Fitting a minibinder to a Pseudomonas DUF2513 protein

How does a helical protein hold on to a surface that is partly oily and partly polar? This site, on a DUF2513 domain-containing protein from Pseudomonas, set methionine and leucine side chains beside an aspartate, asparagines and exposed backbone carbonyls. A binder had to cover the hydrocarbon while replacing the water it took from the polar groups. Every structure and outcome here was computed, and none was tested at the bench.

The target sequence was: MVRDKNFAKSILQFVEMHDQSRGVNTDMAKLALINYPAMGDSFNYHLDLLVGGGYLRREFTADHAQSFLLLTWTGHDLLETL

The starting binder, 81 residues long, was: SRVEGLLRQIEGVLEKRLNPEDVQRVLELVDQTKKETQRLGMEEVASKAQVLIGFVKKYKDDPDLVTEAVRMFIPFVRASQ

The two are predicted to dock like this:
Amino acid sequence: MVRDKNFAKSILQFVEMHDQSRGVNTDMAKLALINYPAMGDSFNYHLDLLVGGGYLRREFTADHAQSFLLLTWTGHDLLETL
Amino acid sequence: SRVEGLLRQIEGVLEKRLNPEDVQRVLELVDQTKKETQRLGMEEVASKAQVLIGFVKKYKDDPDLVTEAVRMFIPFVRASQ
Repeated sequence: MVRDKNFAKSILQFVEMHDQSRGVNTDMAKLALINYPAMGDSFNYHLDLLVGGGYLRREFTADHAQSFLLLTWTGHDLLETL
Repeated sequence: SRVEGLLRQIEGVLEKRLNPEDVQRVLELVDQTKKETQRLGMEEVASKAQVLIGFVKKYKDDPDLVTEAVRMFIPFVRASQ
């Protein structure tokens, strides 16, 4: 997998735009941003990088059936540079 | 077009908060949209419709979330025509 800055920006923009008190449902973000099932791996790859870098925080429900994405302070800063 | 007719039927179902029967109706209409777009060679749209079907099945007990997802799908299909 190769890092795509434009796709990473799209994920950050979607989370910022749809920010709610619980964050953005991860599957909703995936639905919005992939046009083919094969893009699912690329979405997961970029999500892992953004969470691992501290730009997004991922919160799971207690049953782990859902997760939500929250844009961090540094995630906002990164989005402004992209 | 048949695709536009299907989208208008979906919009009609979304005019009120979905009950379980409405969610099933939406699922049927999205499946018909997938099949018609496949027939027309609109592979990107058919692929997104397939992803949406999985989403609706997973979140069928959350009608507001289903509504949000389906409302994103409609303009995507229209922009692709």

The binder met the target with its third and fourth helices. Each variant was made from the best design so far, the incumbent, and compared with it.

The first variant combined E44V and L52W in helix 3. Binder Glu44 had hydrogen-bonded to target Asn35 and rested against Tyr36, while binder Leu52 lay on target Leu31. With these substitutions, the predicted complex was much weaker. Val44 only grazed Asn35, and binder Lys48 lost its bond to that residue, although a backbone bond formed between them. Trp52 still lay on Leu31, so its bulk apparently did little to offset the polar losses.

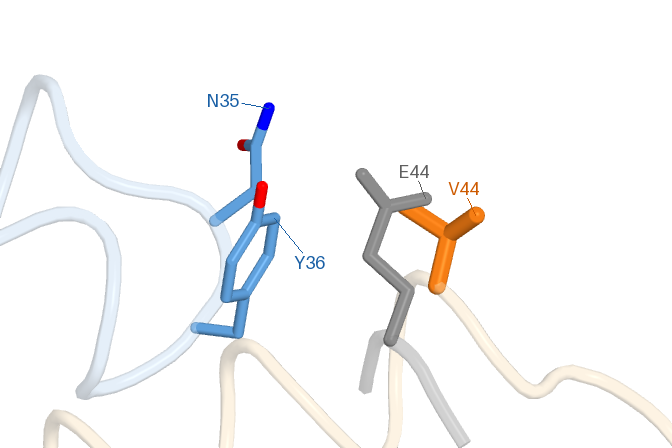
E44V beside target Asn35 and Tyr36, with the old side chain gray, the new one orange and the target's residues blue. Throughout, dashed lines are the polar contacts of just the one model drawn; the discussion ignores those that don't recur across predictions.

Next came E21K and Q38E in helix 2, with G54E in helix 3. None of the old residues touched the target steadily. On this prediction, binding would be about the same. The new side chains also stayed clear, probably leaving their charges in water, and the starting design remained the incumbent.

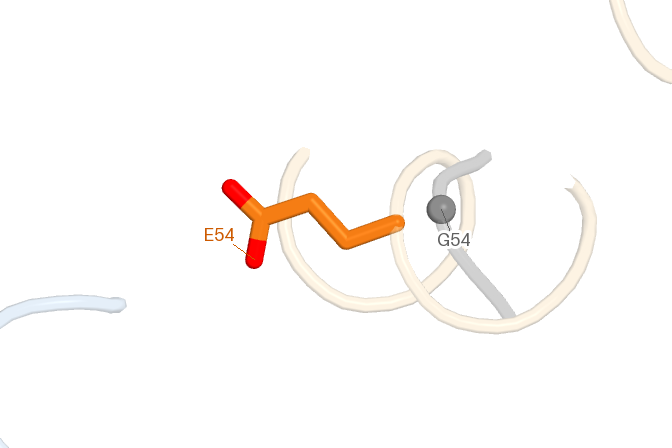
G54E, with no target residue close enough to draw.

The binder was then changed by E44K, F55Y and K58H. Besides Glu44, this replaced Phe55, which covered target Asp27, Met28 and Leu31, and Lys58, which formed a salt bridge with Asp27 and bonded to the target's Ala65 backbone. What followed was a severe predicted impairment. No reliable binding arrangement emerged. Histidine, shorter and mostly neutral, may have been a poor stand-in for lysine, but any of these substitutions could have contributed.

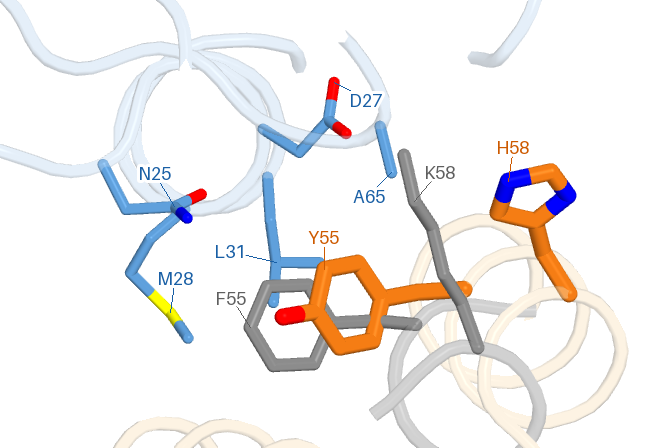
F55Y and K58H near target Asp27, Met28, Leu31 and Ala65.

E44P and F55W again replaced the glutamate at target Asn35 and the ring over Met28 and Leu31. Here was what they did: they sharply lowered predicted affinity. Again the binder could not be placed with confidence. Proline cannot supply glutamate's hydrogen bond, and tryptophan may have needed more room than the site offered.

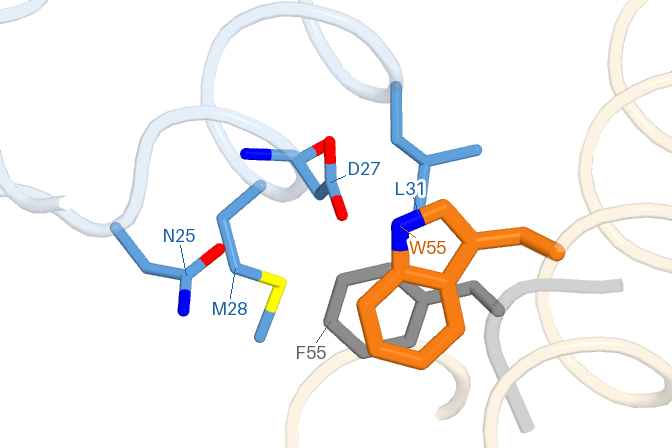
F55W near target Asp27, Met28 and Leu31.

V45P changed a helix 3 residue with no lasting target contact, and E68S shortened a helix 4 glutamate that lay against target Met28. The pair, we should note, improved predicted affinity. Pro45 stayed off the target and Ser68 only brushed Met28. Binder Ser47 shifted from target Tyr36 to Pro37, Glu44 lost its hydrogen bond, and Phe55 slipped off Leu31. These contacts did not explain the gain, though removing a charge beside methionine may have helped. Both substitutions were carried forward in the new incumbent.

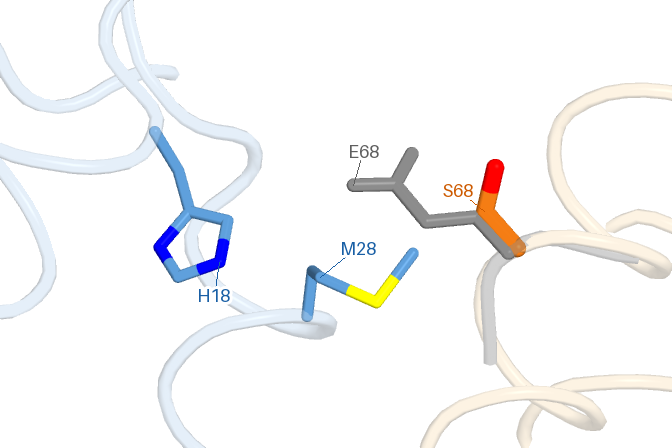
E68S near target His18 and Met28.

Q9R in helix 1 and P75K in helix 4 replaced residues with no regular target partner. They seemed not to matter for predicted binding. Neither new side chain found a partner, and binder Ser47 and Lys48 gave up some packing at no evident cost. The incumbent stayed.

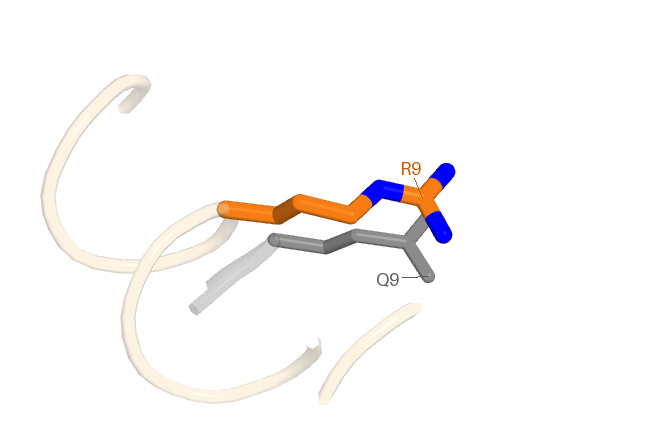
Q9R, with no target residue within drawing range.

The next variant carried R2I, V30L and V51L. Binder Arg2 and Val30 were away from the interface, while Val51, in helix 3, touched target Leu31. When these were introduced, the modelled complex was tighter. Leu51 lay along the target's Ile34, Asn35, Tyr36 and Pro37. Binder Glu44 regained its bond to Asn35, and Ser47 bonded to that residue's backbone and returned to Tyr36. Leucine's extra reach plausibly seated the helix against this loop, although Ile2 and Leu30, still out of contact, might have helped through the fold. This became the incumbent, with all three carried forward.

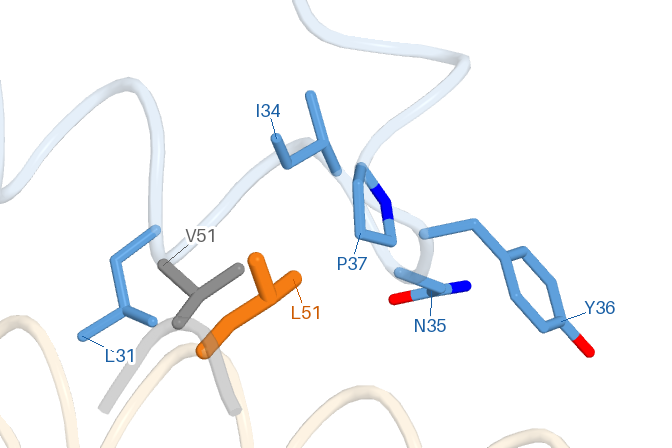
V51L among target Leu31, Ile34, Asn35, Tyr36 and Pro37.

K58Y and M72W replaced the lysine paired with target Asp27 and a helix 4 methionine that touched target Phe14, Met28 and Ala32. On this prediction, binding would be far weaker. Tyr58 made no steady contact, Trp72 missed Phe14, and binder Glu44 and Tyr59 lost their bonds to target Asn35 and Asn25. The missing salt bridge was a likely cost, and a rigid ring may have fitted less well than flexible methionine.

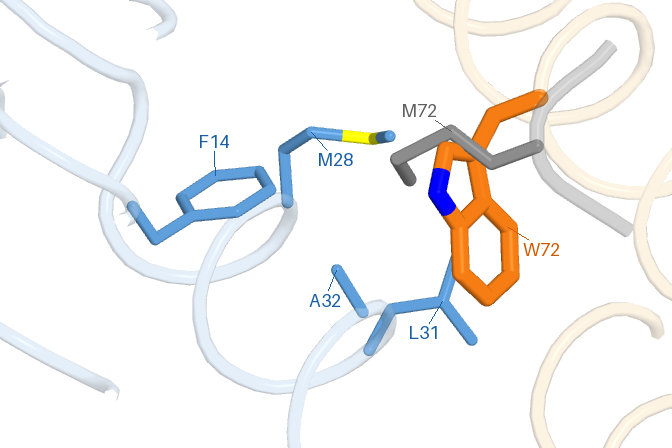
M72W near target Phe14, Met28, Leu31 and Ala32.

The binder was next changed by S47M, L51F and A69I. Ser47 had bonded to the target's Asn35 backbone, Leu51 lined the same loop, and Ala69 sat against target Met28. The result was a large predicted impairment. Met47 touched Tyr36 and Pro37, Phe51 traded Asn35 and Tyr36 for Leu31, and Ile69 also reached Leu31. Both Ser47's and Glu44's bonds to Asn35 were gone, suggesting that added bulk had displaced useful polar contacts.

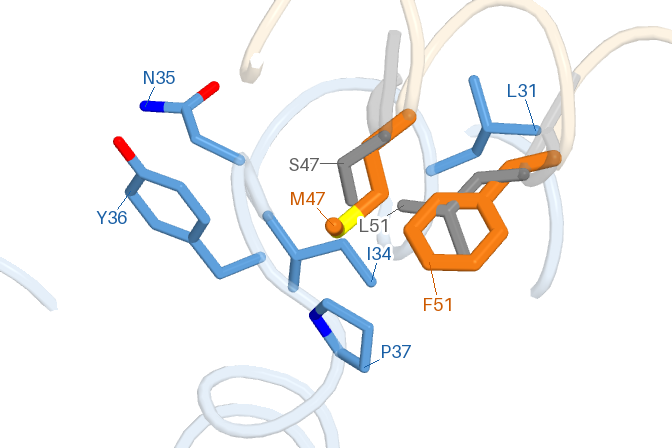
L51F and S47M near target Leu31 and Ile34 through Pro37.

I2R, E43H and L51R restored a remote arginine, replaced a helix 3 glutamate that skimmed target Tyr36, and exchanged the leucine along the loop. Together they lowered predicted affinity a great deal. Arg2 remained remote and His43 still skimmed Tyr36. Arg51 bonded to the backbone of target Lys30 and Ile34, but binder Lys48 lost its own bond to Ile34, and Glu44 lost its bond to Asn35. The arginine may have competed with Lys48 while crowding positive charges together.

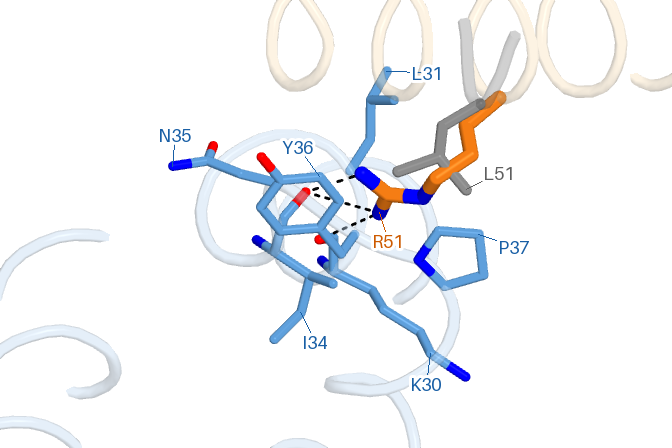
L51R near target Lys30, Leu31, Ile34 and Asn35.

E44K and F55I changed the glutamate bonded to target Asn35 and the ring spanning Asp27, Met28 and Leu31. These, we may note, weakened predicted affinity. Lys44 lay against Asn35 and Tyr36 without a hydrogen bond, Ile55 missed Met28, and binder Leu51 withdrew from much of the loop toward Leu31. Isoleucine kept the oily character but presumably lacked the ring's shape.

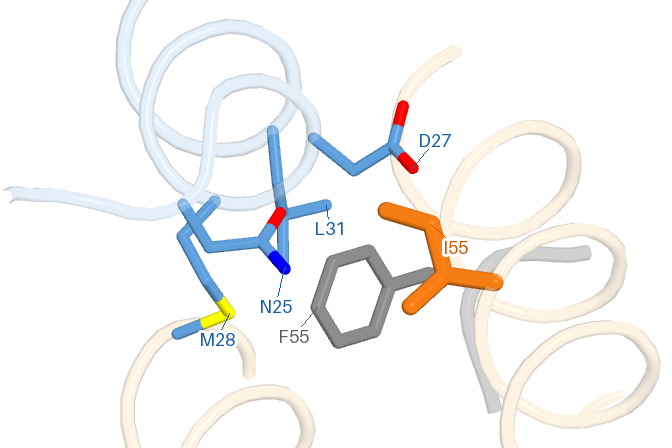
F55I near target Asp27, Met28 and Leu31.

K48Q and L51F came next. Binder Lys48, in helix 3, had bonded to target Asn35 and the backbone of Leu31, Ala32 and Ile34, while Leu51 lay along the loop. The pair seemed to hurt predicted binding badly. Gln48 kept only the bonds to Leu31 and Ile34, Phe51 moved to target Lys30 and Leu31, and binder Glu44 and Ser47 lost their bonds to Asn35. Carbonyls at a helix end favor a positive charge, which glutamine lacks, and phenylalanine again appeared ill suited to the loop.

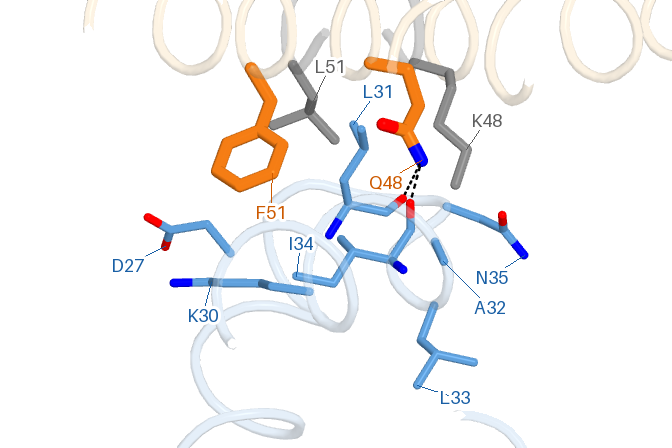
L51F and K48Q near target Lys30 through Asn35.

K48A, L52Q and M72L replaced that same lysine, the leucine on target Leu31, and the methionine against Phe14, Met28 and Ala32. With them, the computed complex was far weaker. Leu72 kept methionine's partners, but Ala48 made none of the lysine's bonds, Gln52 scarcely reached Leu31, and binder Glu44 left Asn35. Suspicion therefore fell mainly on positions 48 and 52.

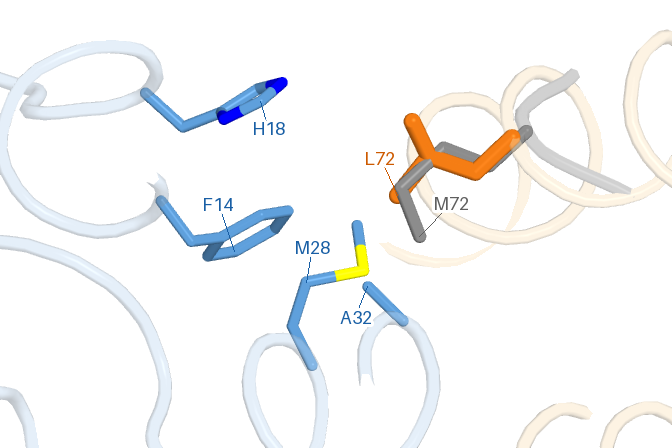
M72L near target Phe14, His18, Met28 and Ala32.

G5S altered a helix 1 glycine away from the target, and E43H revisited the glutamate at the edge of target Tyr36. On this prediction, binding would be essentially no different. Ser5 stayed clear, His43 remained marginal, and binder Lys48 added some packing on Asn35. The incumbent stood, and E43H now looked an unlikely cause of the earlier loss alongside L51R and I2R.

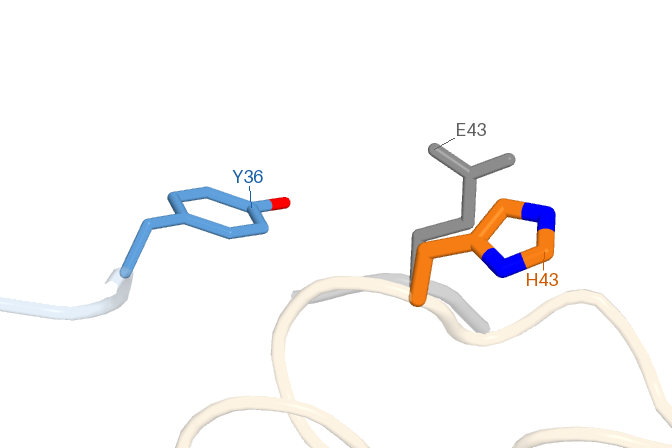
E43H beside target Tyr36.

The binder was changed by E43N, K58F and S68K. Glu43 and Ser68 had only light contact with target Tyr36 and Met28, respectively, while Lys58 held Asp27. What followed was a steep predicted loss of binding. No dependable model of the complex resulted. Phenylalanine could not preserve the salt bridge, and a long charged side chain beside Met28 may have added to the cost.

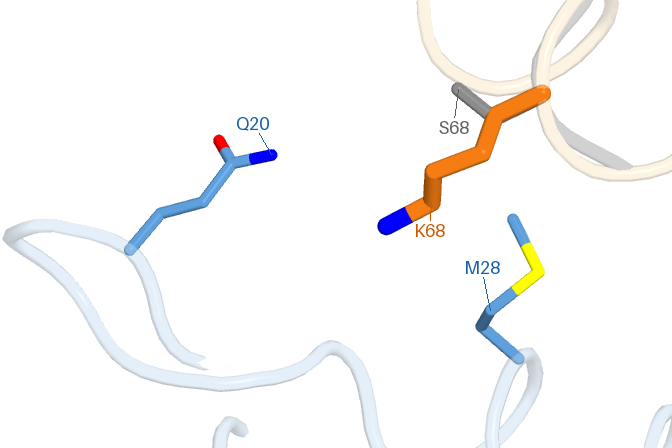
S68K near target Gln20 and Met28, with the variant laid onto the earlier design's pose.

Y59V replaced a helix 3 tyrosine that bonded to target Asn25 and Asp27 and leaned on Gln66. L65E replaced a helix 4 leucine resting on target Asn25 and Met28. These greatly lowered predicted affinity. Val59 just grazed Gln66, while Glu65 bonded to Asn25 but left Met28. That new bond apparently could not repay the lost hydroxyl and nonpolar cover.

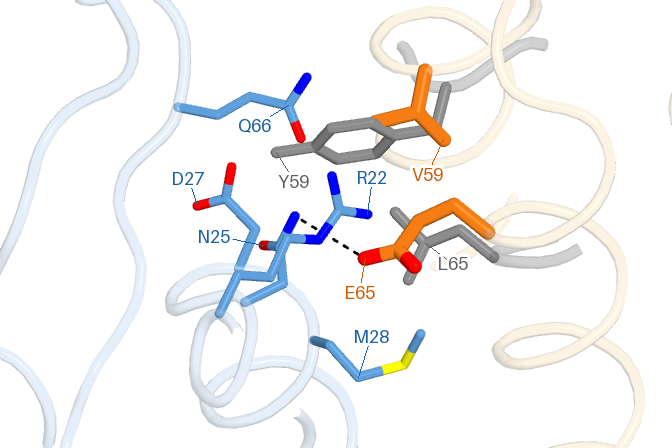
L65E and Y59V near target Asn25, Asp27, Met28 and Gln66.

E44K, L51P and F55M changed the binder's glutamate at target Asn35, its leucine along the loop and its ring over Asp27, Met28 and Leu31. This set markedly weakened predicted affinity. Lys44 hardly met Asn35, Pro51 touched only Leu31, Met55 missed Leu31, and binder Ser47 lost its hold on the loop. A proline within helix 3 probably distorted it as well.

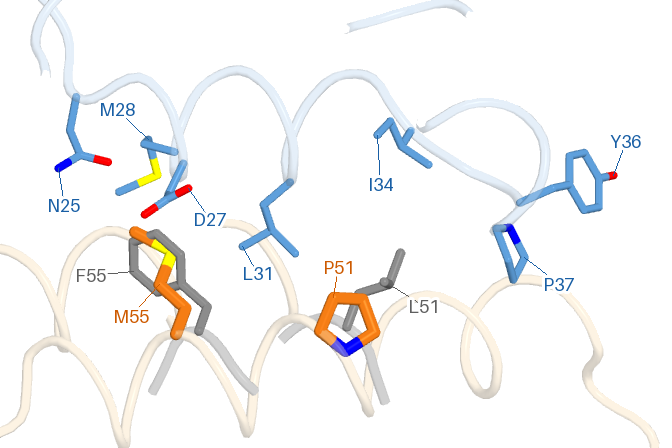
F55M and L51P near target Asp27, Met28, Leu31 and Ile34.

The best design overall thus carried R2I, V30L, V45P, V51L and E68S. It was predicted to bind far better than the start, with a confidently modelled interface.

Its sequence was: SIVEGLLRQIEGVLEKRLNPEDVQRVLELLDQTKKETQRLGMEEPASKAQLLIGFVKKYKDDPDLVTSAVRMFIPFVRASQ

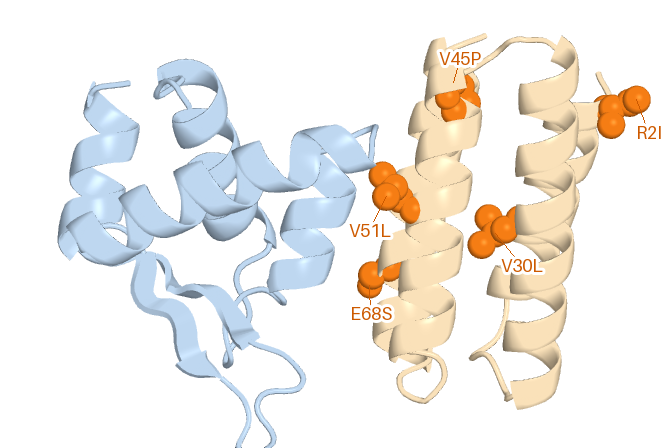
The final complex, with the target pale blue, the binder pale orange and side chains differing from the start as orange spheres.

So what did this target want? Substitutions always came in groups, so individual preferences remained inferences. At the target's loop from Ile34 to Pro37, the predictions favored a medium aliphatic residue, binder Leu51, with Glu44 and a small Ser47 bonding to Asn35, and a positive Lys48 meeting the nearby carbonyls. At target Asp27 they favored the charge of Lys58 and the hydroxyl of Tyr59. Over target Met28, Leu31 and their neighbors, they favored nonpolar cover from binder Leu52, Phe55, Leu65, Ala69 and Met72, with a small residue at 68.

The predictions disfavored removing either lysine, putting an aromatic, arginine or proline at 51, or exchanging Phe55 for any of the residues tried. Binder positions away from the interface often tolerated change. At the interface, the predictions favored closely fitted side chains that preserved the hydrogen bonds, and warned against adding bulk at their expense.